# Mutations in a nanobody modelled against an AraC-type domain

The target is a bacterial AraC-type arabinose-binding/dimerisation domain-containing protein.

Target sequence: MAKFEEVKNGVIFPVGEKNEAYAHFFIGQSYLKNLVADPKIDVGVGNVTFEPGCRNNWHIHHDGFQLLLVTGGEGWYQEEGKAAQFLTGGNVIIIHDGVKHWHGAAKNSWFEHLAITAGIPEWLEPVSDELYNQLQK

Starting nanobody, numbered sequentially rather than by an antibody scheme: QVQLQESGGGLVQAGGSLRLSCAASERGLLILVMGWYRQAPGKEREFVATILLNGRTHYADSVKGRFTISRDNAKNTVYLQMNSLKPEDTAVYYCAAIVKEGGRESDYWGQGTQVTVSS

Predicted complex (target, then binder):
């Protein structure tokens, strides 16, 4: 299990800055580095790093998709109505148009993934401590 | 480049009200999220309120029931109505926006406007 201190300087891509503008859509502290700045590219590519226990709210990508390419640590992904999936480096998650989901770090581990995103996000409710604390590998 | 300009700050007595405004410099932007943050001296900047493109709002617990956020999408402007102000609301208030630019979601911040609430 890699600790945050061991990977906080970035594994492959830079960790970037505290995700302040998006912080309301997360419980806990995350970091974001946008990797693609060209406005003609209709896909967003970012490196997202989550401190232990950090997770985003439930959300949906409309008229698009999101790909998560896990680069390190331990985390969770869950779609509405399904069991959560435990994630480690090398896992790839395909999030289809209209799917309500969340993802984030495991309780005792940092988590880092690339996000490749298209479409318009709809941010919804936080992932409750009750749901989150019941997760087991 | 998008610029955000806050206005409406000032000095007010406790229990009073202020209305903050923030306008984006360009028209035709797709602004996914607009919001207000504040920073008191010696503290980290903290979330106050956001409003999404679809009108959904979110508030910090410390301001619920006292502050109301609204937006005018045609003018790319966000407002914060602050009622029942308390000395602990004293801070520089920053406007922020998340703008969709191609596939990228970019954040922009204003320069801030001072709100001072006297006891």
């Amino acid at each position: 299990m890699a600790k945050f201190e061991e990977v906080k300087n970035g594994v492959i891509f830079p960790v970037g800055e505290k995700n302040e503008a998006y912080a309301h859509f997360f419980i806990g502290q995350s970091y974001l580095k946008n990797l693609v700045a060209d406005p003609k590219i209709d896909v967003g590519v970012g490196n997202v790093t989550f401190e232990p226990g950090c997770r985003n709210n439930w959300h949906i990508h409309h008229d698009g998709f999101q790909l998560l390419l896990v680069t390190g640590g331990e985390g969770w992904y869950q779609e509405e109505g399904k069991a959560a999936q435990f994630l480690t480096g090398g896992n790839v998650i395909i999030i289809h148009d209209g799917v309500k989901h969340w993802h984030g770090a495991a309780k005792n581990s940092w988590f880092e993934h690339l996000a490749i995103t298209a479409g318009i996000p709809e941010w919804l409710e936080p992932v409750s401590d009750e749901l989150y604390n019941q997760l087991q590998k | 480049q998008v610029q955000l300009q806050e206005s409406g700050g000032g000095l007010v007595q406790a229990g009073g009200s202020l209305r903050l405004s923030c306008a984006a410099s360009e028209r035709g932007l797709l602004i996914l999220v607009m919001g207000w943050y504040r920073q008191a001296p010696g503290k980290e900047r903290e979330f106050v309120a956001t409003i999404l493109l679809n009108g959904r709002t979110h508030y910090a617990d410390s301001v619920k029931g006292r502050f109301t956020i609204s937006r005018d999408n045609a003018k790319n402007t966000v407002y914060l109505q602050m009622n029942s102000l308390k000395p602990e609301d004293t801070a520089v208030y920053y406007c922020a926006a998340i703008v969709k630019e191609g596939g990228r979601e970019s954040d922009y911040w204003g320069q801030g406007t001072q709100v001072t609430v006297s006891s």

All structures and binding effects here are computed, not measured.

## 1. Binder Leu30 and Ile98

Computationally, the mutant carrying leucine 30 to arginine and isoleucine 98 to leucine binds far less favorably than the starting design, which remains the current lead. Arg30 in CDR1 gains packing against target Ile120, and Leu98 in CDR3 still meets target Ala21 and Tyr22. However, binder Arg56 loses its hydrogen bond to the target Trp123 backbone, which may contribute.

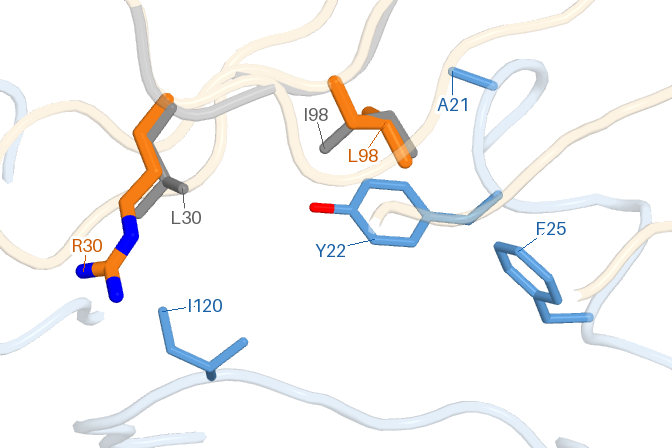
Leucine 30 to arginine and isoleucine 98 to leucine, with old side chains gray, new ones orange, and target Ala21, Tyr22, Phe25 and Ile120 blue. The close-ups each come from a single predicted structure, whose polar contacts are dashed; the discussion ignores those that don't recur across predictions.

## 2. Binder Val33 and Thr50

Pairing valine 33 to isoleucine with threonine 50 to methionine improves predicted binding, and this mutant becomes the current lead. Ile33 in CDR1 stays against target Phe25. In CDR2, Thr50 only grazes target His24, whereas Met50 reaches Phe25, as binder His58 now does too. Fuller hydrophobic cover of that ring plausibly explains the gain.

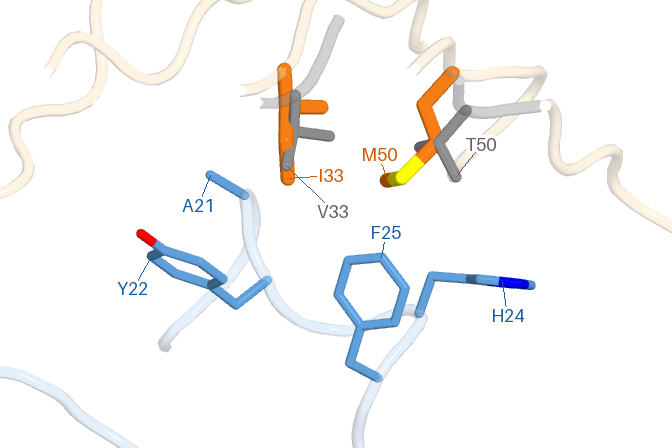
Valine 33 to isoleucine and threonine 50 to methionine, beside target His24 and Phe25.

## 3. Binder Leu52 and Glu101

In the modelled complex, leucine 52 to isoleucine with glutamate 101 to phenylalanine is an affinity-reducing change. Ile52 in CDR2 loses leucine's contact with target Phe25, perhaps because it branches nearer the backbone. Phe101 in CDR3, like the glutamate, merely brushes target Pro39.

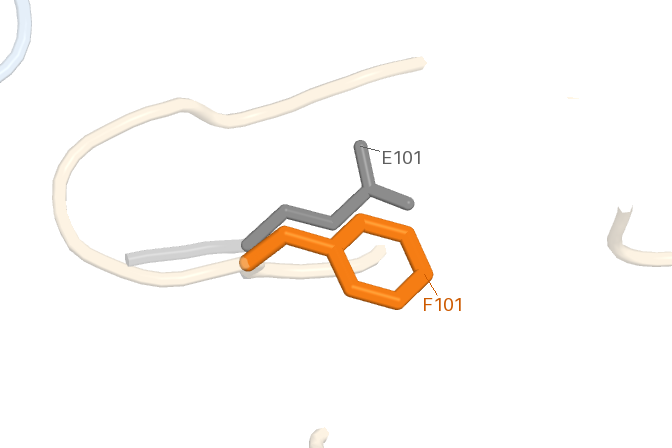
Glutamate 101 to phenylalanine, with no target residue near enough to draw.

## 4. Binder Ile98 and Glu105

Changing isoleucine 98 to valine and glutamate 105 to tyrosine greatly hurts predicted binding. In the current lead, these CDR3 residues both touch target Tyr22, with Glu105 supplying a hydrogen bond. The mutant cannot be placed reliably on the target, so its contacts are unknown.

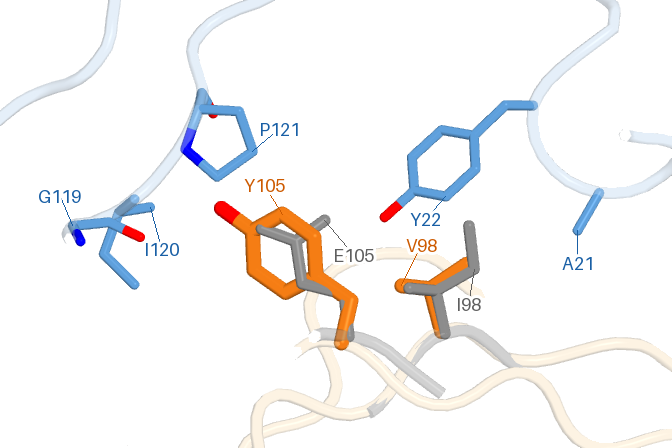
Isoleucine 98 to valine and glutamate 105 to tyrosine, overlaid on the earlier pose near target Ala21, Tyr22 and Pro121.

## 5. Binder Leu30 and Ile98

With leucine 30 to glycine and isoleucine 98 to leucine, the binder is computed to bind far less well than the current lead. Gly30 gives up a marginal contact with target Ile120, while Leu98 retains target Ala21 and Tyr22. These contacts do not explain so large a drop.

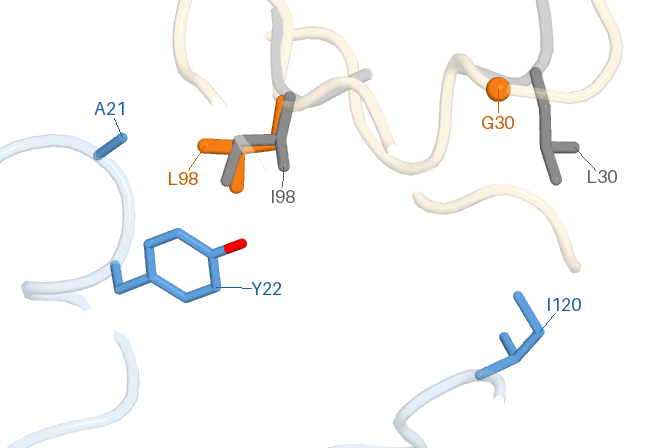
Leucine 30 to glycine and isoleucine 98 to leucine, with target Ala21, Tyr22 and Ile120.

## 6. Binder Met50 and Lys100

Methionine 50 to glutamate, together with lysine 100 to arginine, severely impairs predicted binding. Glu50 largely loses hold of target Phe25, an unlikely partner for a carboxylate. Arg100 in CDR3 keeps the hydrogen bond to the target Gly119 backbone but leans on target Val43 instead of Ile120. The binder shifts, gaining some contacts but losing others, including the salt bridge from its Arg45 to target Glu20.

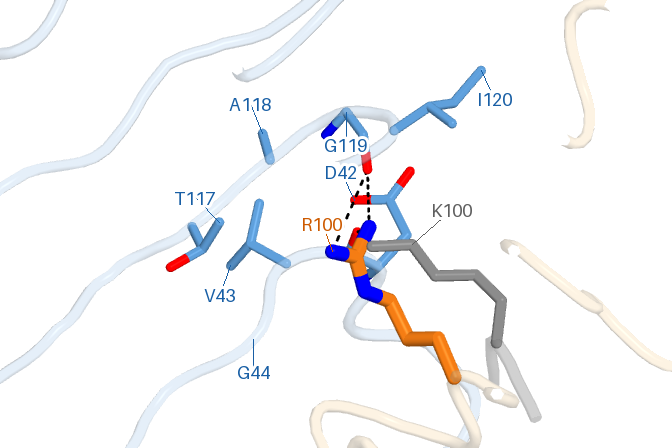
Lysine 100 to arginine, near target Val43, Gly119 and Ile120.

## 7. Binder His58 and Arg104

For the modelled complex, histidine 58 to aspartate with arginine 104 to threonine is affinity-enhancing, and both mutations enter the current lead. Asp58 in CDR2 still rests against target His24, though without histidine's hydrogen bond to it or contact with target Phe25. Binder Met50 also picks up His24. In CDR3, Thr104 keeps target Ala37, adds target Asn34 and hydrogen-bonds to the target Val36 backbone, suggesting that a compact residue fits here.

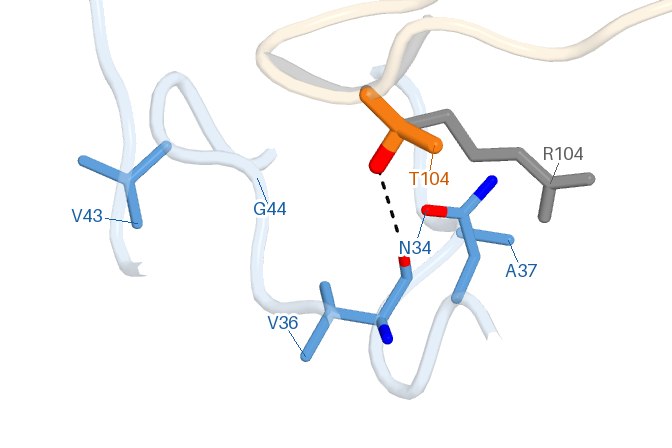
Arginine 104 to threonine, beside target Asn34, Val36 and Ala37.

## 8. Binder Ile33 and Glu105

Mutating isoleucine 33 to glutamate and glutamate 105 to tyrosine badly hurts computed binding. Glu33 still touches target Phe25, but probably pays for bringing charge against a nonpolar ring. Tyr105 adds packing on target Tyr22 and Thr117 and bonds to the target Gly119 backbone. Binder Lys100 loses its own bond to Gly119, so the bulky tyrosine may displace useful contacts.

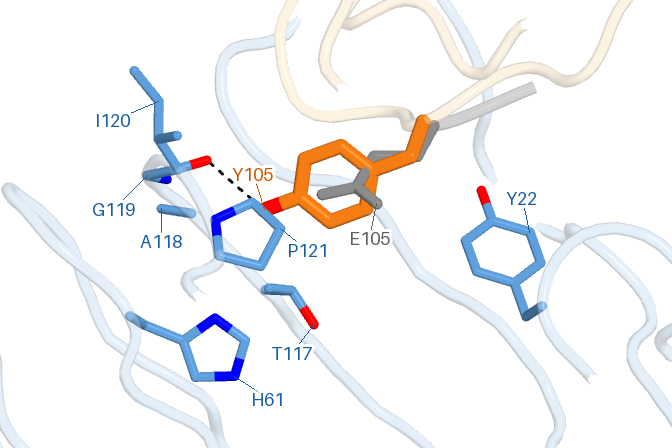
Glutamate 105 to tyrosine, among target Tyr22, Thr117, Gly119 and Pro121.

## 9. Binder Arg56 and Lys100

Computationally, the mutant with arginine 56 to lysine and lysine 100 to arginine binds much more weakly than the current lead. Lys56 in CDR2 trades the hydrogen bond to the target Trp123 backbone for a salt bridge with target Glu122. Arg100 still bonds to target Gly119, but binder Leu32 leaves target Ile120. Both mutations preserve charge, so side-chain shape probably matters.

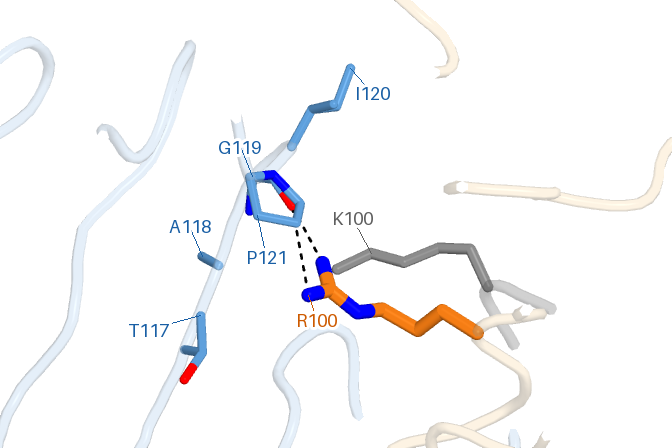
Lysine 100 to arginine, alongside target Thr117 through Pro121.

## 10. Binder Arg56 and Lys100

Combining arginine 56 to phenylalanine with lysine 100 to arginine sharply impairs predicted binding. No dependable binding arrangement emerges, leaving the cause uncertain, although a phenyl ring cannot reproduce arginine's hydrogen bond to target Trp123.

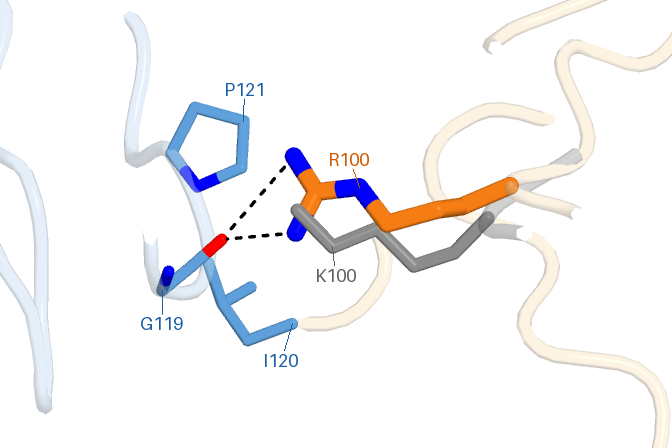
Lysine 100 to arginine, with target Gly119, Ile120 and Pro121.

## 11. Binder Thr104 and Ser106

Threonine 104 to isoleucine with serine 106 to threonine, both in CDR3, is predicted to be affinity-reducing. Ile104 keeps target Ala37 but loses target Asn34 and the hydrogen bond to target Val36. Thr106 makes no lasting contact, and binder Glu105 loses its backbone hydrogen bond to Asn34. The added bulk may fit poorly against this strand.

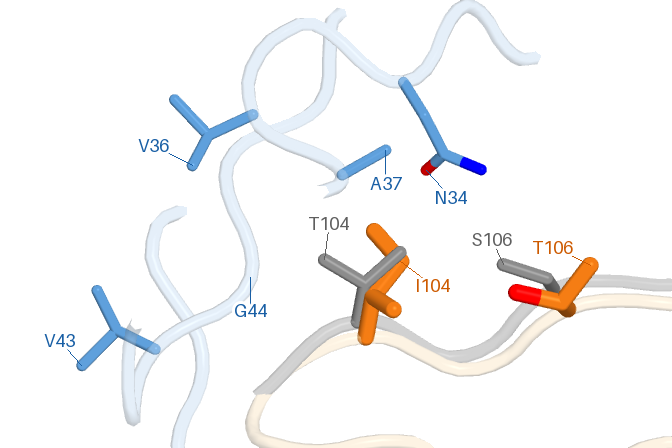
Threonine 104 to isoleucine and serine 106 to threonine, near target Asn34, Val36 and Ala37.

## 12. Binder Ser106 and Asp107

Changing serine 106 to arginine and aspartate 107 to leucine hurts modelled binding. Arg106 finds no stable partner, while Leu107 extends this CDR3 position's contact from target Ala21 to Glu20 as well. Losses elsewhere may outweigh that: binder Tyr37 no longer bonds to the Ala21 backbone, and binder Thr104 and Glu105 lose contacts with target Asn34.

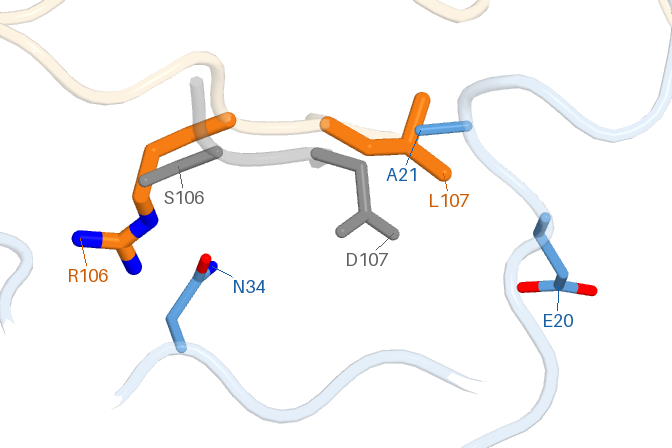
Serine 106 to arginine and aspartate 107 to leucine, with target Glu20, Ala21 and Asn34.

## 13. Binder Ile33, Thr57 and Thr104

Computationally, the mutant carrying isoleucine 33 to tryptophan, threonine 57 to isoleucine and threonine 104 to alanine binds more favorably than the current lead and replaces it. Trp33 spans target Ala21 as well as Phe25. Position 57 in CDR2 has no persistent contact before or after, and Ala104 retains only target Ala37, so threonine's hydrogen bond appears dispensable. The broad indole ring is a plausible contributor, but its effect is not isolated.

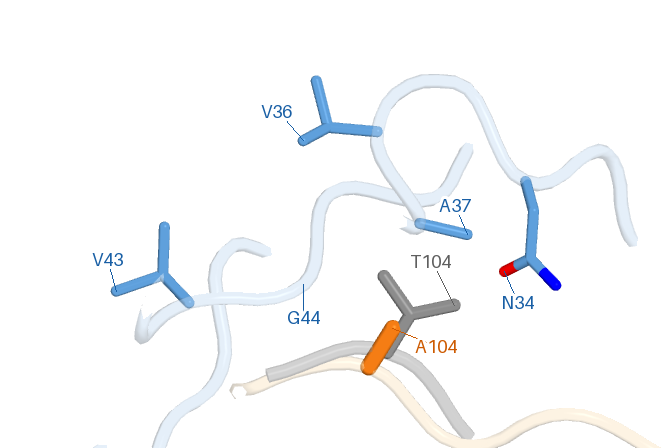
Threonine 104 to alanine, beside target Asn34, Val36 and Ala37.

## 14. Binder Leu53, Glu101 and Gly102

Together, leucine 53 to tyrosine, glutamate 101 to histidine and glycine 102 to aspartate impair predicted binding. Tyr53 in CDR2 makes fuller contact with target Ile120, while His101 and Asp102 remain peripheral near target Pro39. Binder Gly103 loses its main-chain hydrogen bond with target Ile41, possibly because replacing the adjacent glycine restricts CDR3.

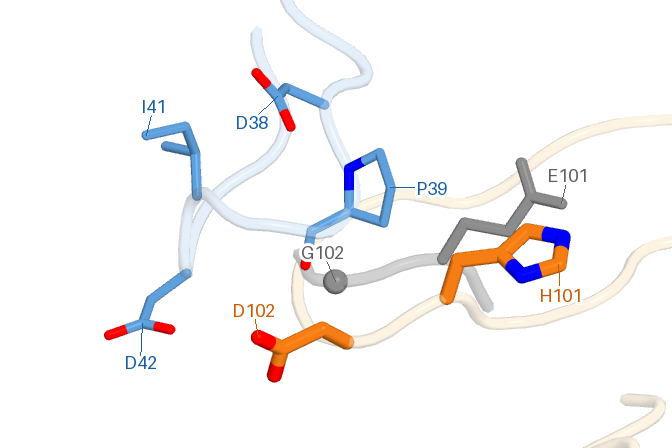
Glutamate 101 to histidine and glycine 102 to aspartate, near target Asp38, Pro39, Ile41 and Asp42.

## 15. Binder Trp33 and Lys100

In the modelled complex, tryptophan 33 to glutamate with lysine 100 to serine is strongly affinity-reducing. Glu33 only skims target Ala21 and Phe25, and the short Ser100 loses the bond to target Gly119 and most contact with target Ile120. Binder Asp58 also releases target His24. New hydrogen bonds, including those from binder Gly102 to target Val43 and Gly44, apparently cannot compensate.

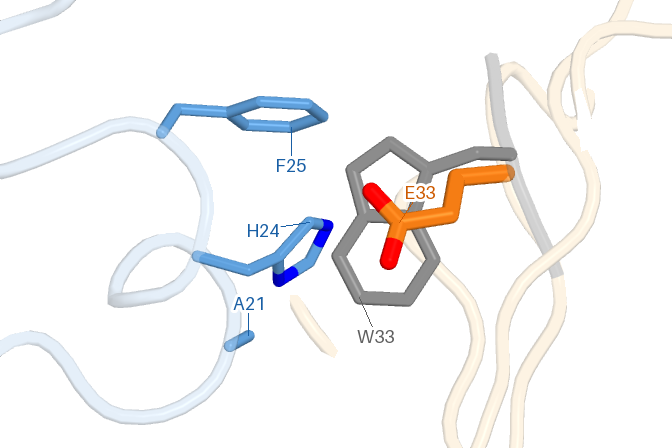
Tryptophan 33 to glutamate, with target Ala21, His24 and Phe25.

## Overall design and target preferences

Mutant 13 is the best design, with a confidently modelled interface and far better predicted binding than the start. It differs from the start at Trp33, Met50, Ile57, Asp58 and Ala104.

Final sequence: QVQLQESGGGLVQAGGSLRLSCAASERGLLILWMGWYRQAPGKEREFVAMILLNGRIDYADSVKGRFTISRDNAKNTVYLQMNSLKPEDTAVYYCAAIVKEGGAESDYWGQGTQVTVSS

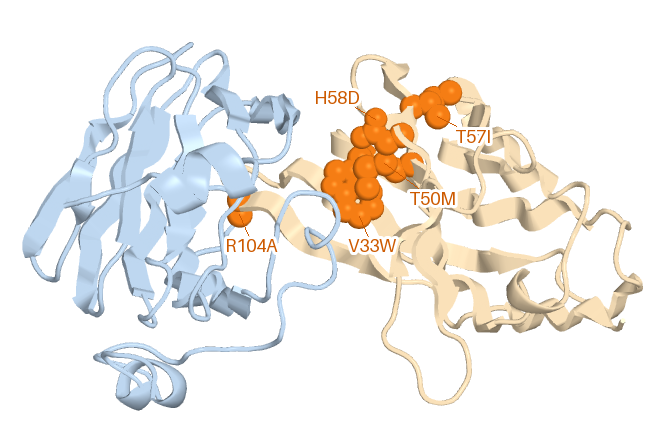
The final complex, with the target pale blue, the binder pale orange and the changed side chains as orange spheres.

The predictions favor hydrophobic cover of target Ala21, Tyr22 and Phe25, supplied by binder Trp33, Met50 and Ile98, with Leu52 retained. Around this patch, binder Phe47 and Asp58 meet target His24, binder Tyr37 bonds to the target backbone, and binder Arg45 and Trp109 engage target Glu20.

They also favor keeping binder Leu32 against target Ile120 and Pro121, and the hydrogen bonds from binder Arg56, Lys100 and Glu105 to target Trp123, Gly119 and Tyr22, respectively. CDR3 appears to suit glycines at 102 and 103 and a small residue at 104.

Because no mutation is tested alone, individual preferences remain inferences. In the binder, the predictions disfavor glutamate at 33 or 50, tyrosine at 105, bulk at 104, and even conservative replacements of Arg56, Ile98 or Lys100.